User: What surface of the target does this minibinder cover?

Model: The target is a bacterial CBS domain pair-containing protein. The binder covers a largely hydrophobic helical patch and the polar and charged residues bordering it. Every structure and outcome here is computed, and none is measured.

User: Here is the target: MRIASIMTKRVVTVQMDDTLRSINAIFCSAKFNHLLVLEDGELVGIISDRDLLKATSPFLGTAAERPQDASRWERKAHQIMTRDLITTHPHASIKDAVELLLRNSISCLPVLTEEGHVEGIVTWKDLIRTYMGLQGEATLECCNCGTIL

And the 93-residue starting binder: SEQEMIVRNMAVFLNFMIYILSGGRPEFSSRATFLSREGDDYYFRLRVYRKNASGEPVLIAVPDYLFDARDNSLRDASEESDRAMKKLLRELQ

This is the structural model for those sequences.
Amino acid sequence: MRIASIMTKRVVTVQMDDTLRSINAIFCSAKFNHLLVLEDGELVGIISDRDLLKATSPFLGTAAERPQDASRWERKAHQIMTRDLITTHPHASIKDAVELLLRNSISCLPVLTEEGHVEGIVTWKDLIRTYMGLQGEATLECCNCGTIL
Amino acid sequence: SEQEMIVRNMAVFLNFMIYILSGGRPEFSSRATFLSREGDDYYFRLRVYRKNASGEPVLIAVPDYLFDARDNSLRDASEESDRAMKKLLRELQ
């Protein structure tokens, strides 16, 4: 089974100059864990829930917000994003994806064409969902619950 | 319950992960065990075995994993588990 068949194709992207305010609003409005950052259509970064948490404070957007907290809303995507990207391609195997996630201690793989265009992402959620769908084709039991693979 | 479903599904997935990493080679096997829960964090121990020349399973790695049910993410539970898994990846090649 290849990455193209299991990946999340509807990825959410932002531009390098998008603000923390708009990024926070996007994370709050949808339940996903990663945003891809583009510059002129090219993938240049990724923002995770943890990147967002580091960029905010517990007082941001509240009545306890201080003036120095308010300036954080104007931070840009390029100031908070992870730049060292590990990526994969649509023809990679599930094994390849699992190895990349584990070797690099990461949770999201952007899926790029050879031309560098983003086609999707692969996360642990995609891999787990794919595995649960395969259960419908065979009887499976957990090793602690009597797993047969 | 939600907890029982998460524990079952994740243990099965962790064993499947070893199966695909090993290429289904019969000398490798694994056993995932639920350890504990802390909020939405679920801790698992993954025991990985390789058969020796006599055909007996020998434990070769014991990485622990943290599953975060809030975002369905998986990570090594410790730096030691991270090293154990990276070493195991080389052996499964």

Each round mutates the incumbent, the best binder so far. What does p.Gln93Trp do?

Model: Predicted affinity falls. At the binder's tail, Gln93 only grazes target Glu99 and Arg103. Tryptophan leaves the binding pose uncertain, and such light contacts do not explain why.

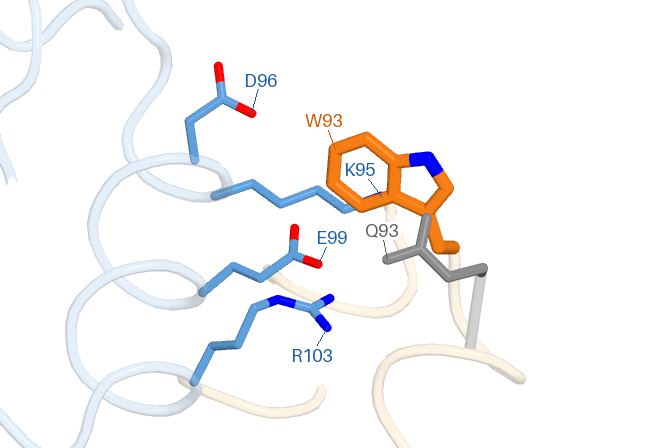
The p.Gln93Trp site, with the old side chain gray, the new one orange, and target Lys95, Asp96, Glu99 and Arg103 blue. These views use one predicted model apiece and draw its polar contacts as dashes; the description keeps to bonds found in a majority of the models.

User: What about p.Arg75Phe, in strand 5?

Model: Predicted binding is essentially unchanged. Arginine sits near the like charge of target Arg50, whereas phenylalanine packs against that residue. This seemingly sensible exchange brings no clear gain, so the starting design stays.

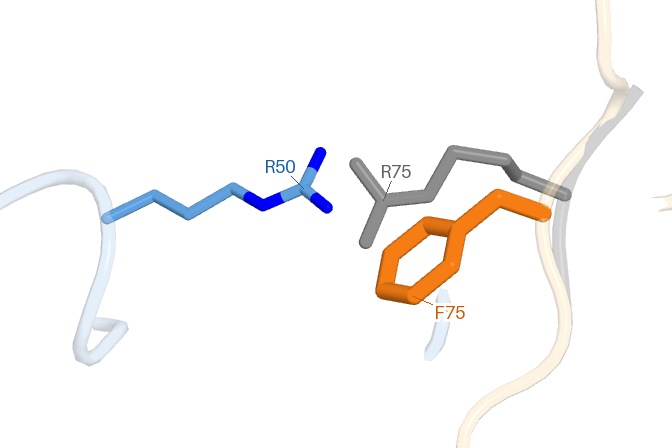
Binder p.Arg75Phe beside target Arg50.

User: And p.Asp71Asn, in the loop before that strand?

Model: Predicted affinity holds about level. Asp71 touches target Asn33 and makes a backbone hydrogen bond to it, but lies near the target's negative Asp49. Asparagine removes that charge and keeps the packing, while the pose shifts and the hydrogen bond disappears. The effects may cancel.

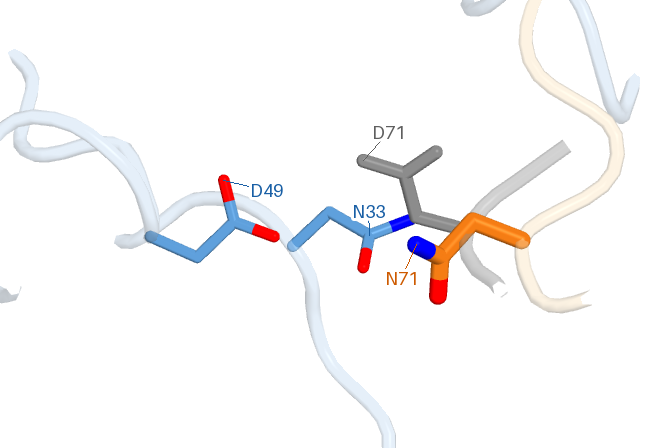
Binder p.Asp71Asn with target Asn33 and Asp49.

User: How does p.Ser81Thr fare in helix 2?

Model: It is computed to be unfavorable. Ser81 has no stable target contact, and the mutant cannot be placed reliably. Contacts offer no explanation, though beta-branched threonine may suit the helix poorly.

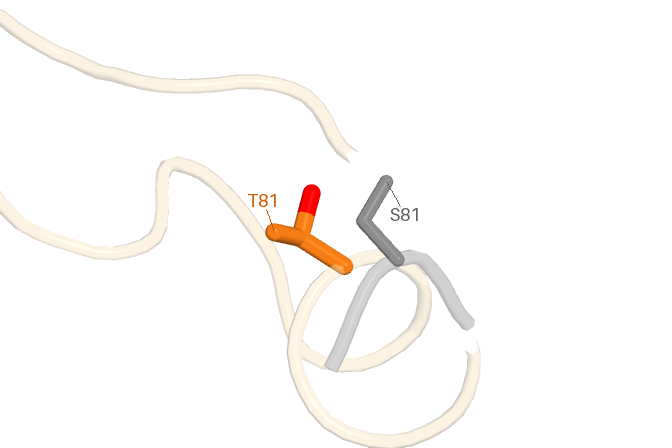
Binder p.Ser81Thr, with no target residue near enough to draw.

User: What happens with p.Asn72Glu, in strand 5?

Model: Predicted affinity rises, and this becomes the incumbent. Glutamate keeps asparagine's packing against target Lys125 and adds a salt bridge to target Arg129. A negative charge probably complements this basic patch.

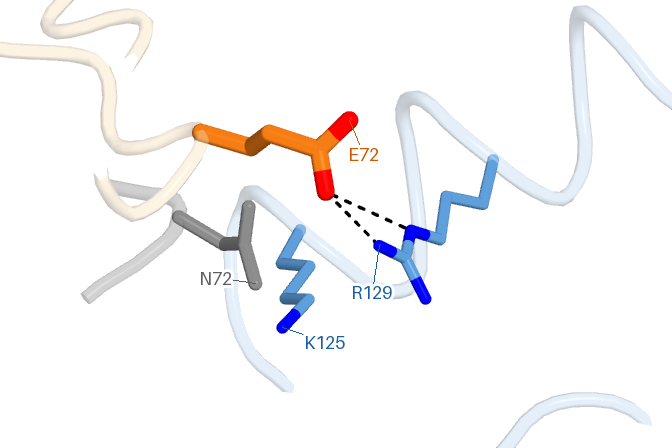
Binder p.Asn72Glu with target Lys125 and Arg129.

User: And p.Leu74Glu, on the same strand?

Model: Predicted binding is greatly reduced. Leu74 rests against target Trp124 and makes a backbone hydrogen bond to it. With glutamate, no dependable pose emerges, plausibly because a charged group is a poor substitute for leucine against an aromatic ring.

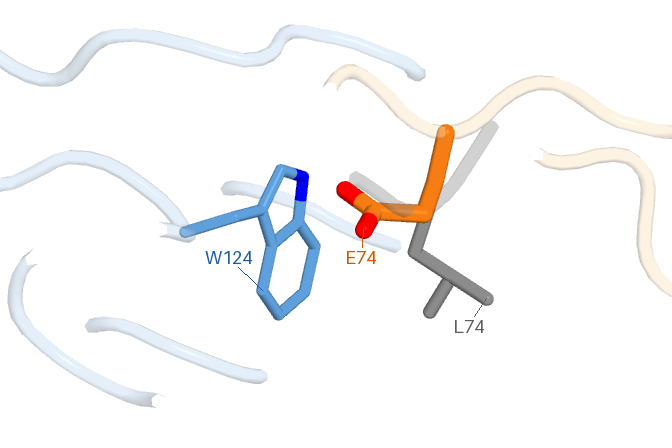
Binder p.Leu74Glu beside target Trp124.

User: What does p.Arg8Glu do in helix 1?

Model: It is computed to be roughly neutral, so the incumbent stays. Neither side chain contacts the target consistently, which may be why reversing the charge matters little.

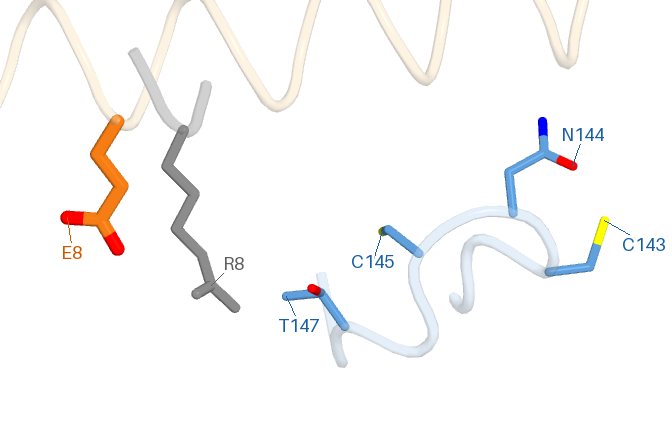
Binder p.Arg8Glu with target Cys143, Asn144, Cys145 and Thr147.

User: How about p.Phe67Ile, in strand 4?

Model: The mutant is predicted to bind more weakly. Phenylalanine packs against target Ile128, while isoleucine holds no steady contact, perhaps for lack of reach. The salt bridge between binder Glu72 and target Arg129 is also lost.

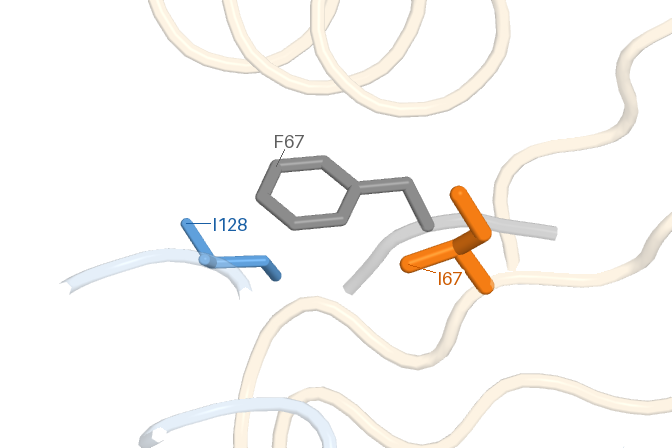
Binder p.Phe67Ile beside target Ile128.

User: What comes of p.Leu21Phe, in helix 1?

Model: It is expected to reduce affinity. Leu21 fits against target Val98 and Glu99, whereas the mutant's placement is uncertain. The ring may be too bulky for that space.

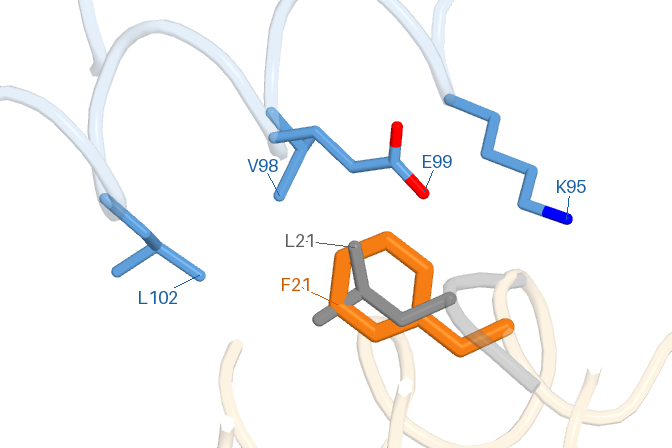
Binder p.Leu21Phe with target Lys95, Val98, Glu99 and Leu102.

User: And p.Met10Trp, in the same helix?

Model: Predicted affinity falls sharply. Met10 lies against target Ile128, and tryptophan yields no trustworthy pose. A rigid indole probably cannot fit where slender, flexible methionine does.

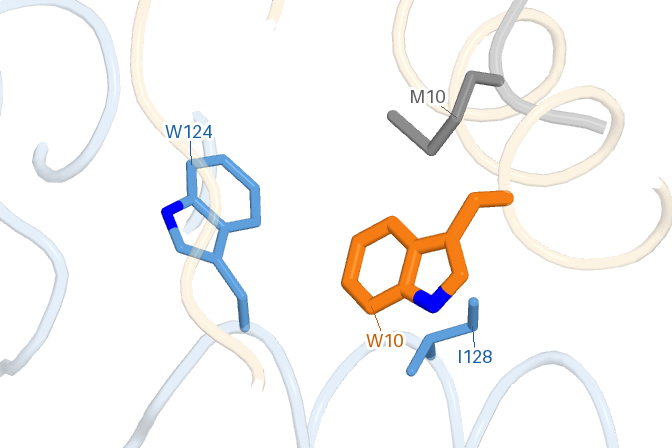
Binder p.Met10Trp with target Trp124 and Ile128.

User: This round returns to the loop. What does p.Asp71Arg do?

Model: Predicted binding is improved, and the mutation joins p.Asn72Glu in the incumbent. In the Glu72 design, Asp71 only brushes target Asn33 and Lys125. Arginine packs against target Asn33 and Arg50, makes a backbone hydrogen bond to the former, and forms a salt bridge with target Asp49. These gains apparently outweigh the nearby positive charge of target Arg50. Since asparagine made no clear difference in the starting design, simply removing the acid may not suffice.

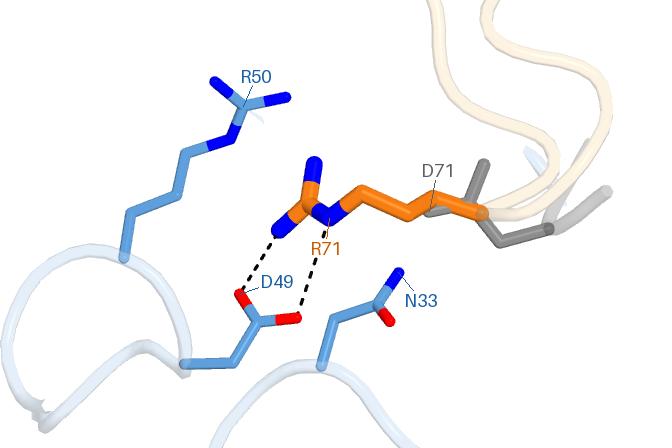
Binder p.Asp71Arg with target Asn33, Asp49 and Arg50.

User: How does p.Ile20Tyr fare in helix 1?

Model: Predicted binding is reduced. Isoleucine contacts target Lys95, while tyrosine meets target Ile94 instead. The larger ring may fit less well, though the change of partner alone does not explain the loss.

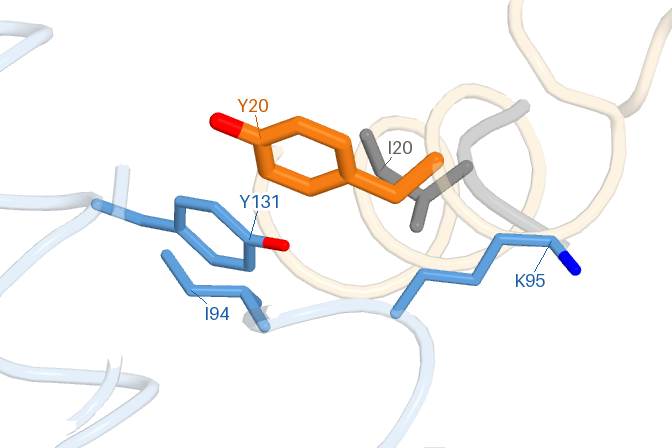
Binder p.Ile20Tyr with target Ile94, Lys95 and Tyr131.

User: What about p.Ser73Asp, in strand 5?

Model: It is expected to enhance affinity and is carried forward. Serine skims target Ser107 and Trp124, and aspartate does likewise while also grazing target Arg50. Attraction to that arginine could help, but no salt bridge appears, so the reason is uncertain.

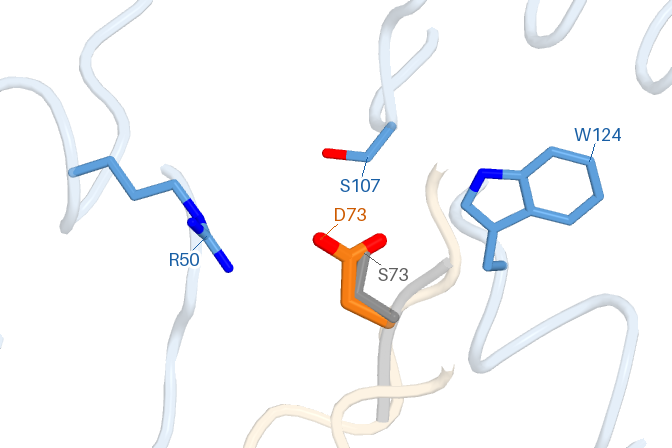
Binder p.Ser73Asp with target Arg50, Ser107 and Trp124.

User: And p.Val12Gly, in helix 1?

Model: This variant is predicted to bind more tightly and becomes the incumbent. Valine packs against target Tyr131, which glycine hardly reaches. Elsewhere, binder Ile20 gains packing with target Ile94, while binder Glu72 loses a backbone-to-backbone hydrogen bond with target Lys125. Glycine usually destabilizes helices, but removing bulk may let this one settle differently against the target.

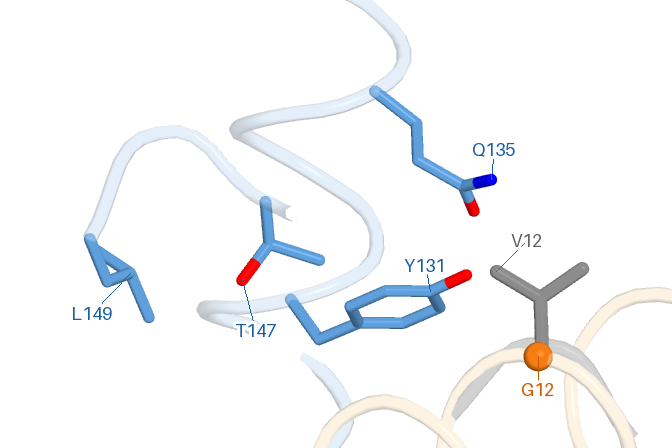
Binder p.Val12Gly with target Tyr131, Gln135, Thr147 and Leu149.

User: What does p.Leu74Asp do in strand 5?

Model: Predicted affinity falls. Aspartate still touches and hydrogen-bonds to target Trp124. Binder Arg75 gains packing with target Arg50, but binder Tyr65 loses contact with target Leu102. Together with the larger loss for glutamate, this suggests that the position prefers a hydrophobic side chain to an acid.

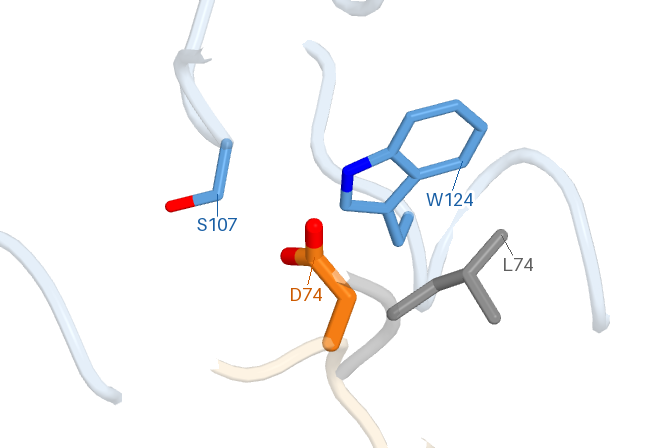
Binder p.Leu74Asp with target Ser107 and Trp124.

User: How about p.Tyr19Phe, in helix 1?

Model: Predicted binding is about the same, so tyrosine stays. It touches target Gly146, whereas phenylalanine has no lasting target contact, suggesting that this interaction contributes little.

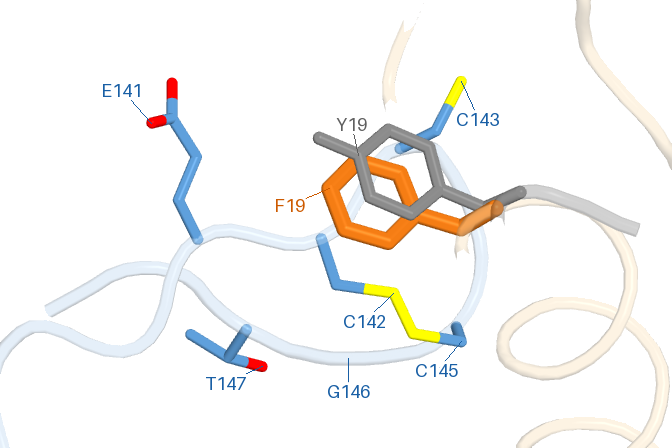
Binder p.Tyr19Phe with nearby target residues, including Cys145, Gly146 and Thr147.

User: Which design ranks best overall?

Model: The one carrying p.Val12Gly, p.Asp71Arg, p.Asn72Glu and p.Ser73Asp. Its predicted binding is greatly improved over the start, and its interface is modelled with confidence.

Its sequence is: SEQEMIVRNMAGFLNFMIYILSGGRPEFSSRATFLSREGDDYYFRLRVYRKNASGEPVLIAVPDYLFDARREDLRDASEESDRAMKKLLRELQ

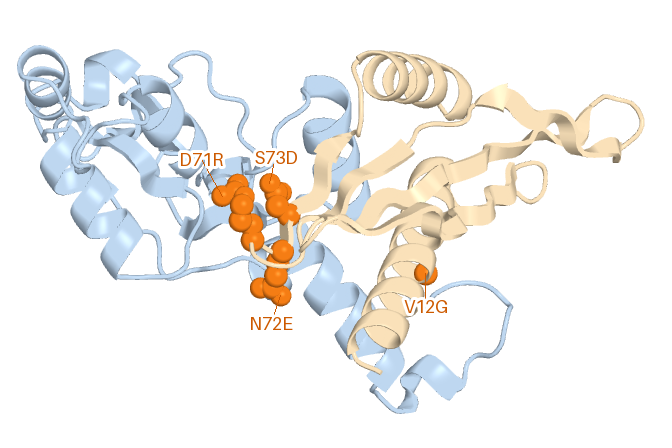
The whole final complex, with the target pale blue, the binder pale orange, and side chains that differ from the start as orange spheres.

User: So what does this target want from a binder?

Model: The predictions favor a closely fitted hydrophobic center. Binder Met10, Phe13, Phe16, Met17, Ile20 and Leu21 cover target Ile94, Val98, Leu102, Trp124, Ile128 and Tyr131. From the binder's strands, Phe67 meets target Ile128 and Leu74 meets target Trp124, while binder Tyr65, Met85 and Leu89 gather around target Leu102. Several of these positions are never varied, so their roles rest on modelled contacts alone. Where comparisons exist, they favor flexible methionine at binder position 10, aliphatic side chains at 20, 21 and 74, an aromatic ring at 67, and glycine over valine at 12.

At the rim, the predictions favor complementary charges. Binder Arg71 pairs with target Asp49, binder Asp73 lies near target Arg50, and binder Glu72 faces the basic patch, with target Lys125 as its salt-bridge partner in the final model.

They disfavor acids at binder position 74 and bulky aromatic replacements at 10, 20 and 21. For less clear reasons, they also disfavor threonine at 81 and tryptophan at 93.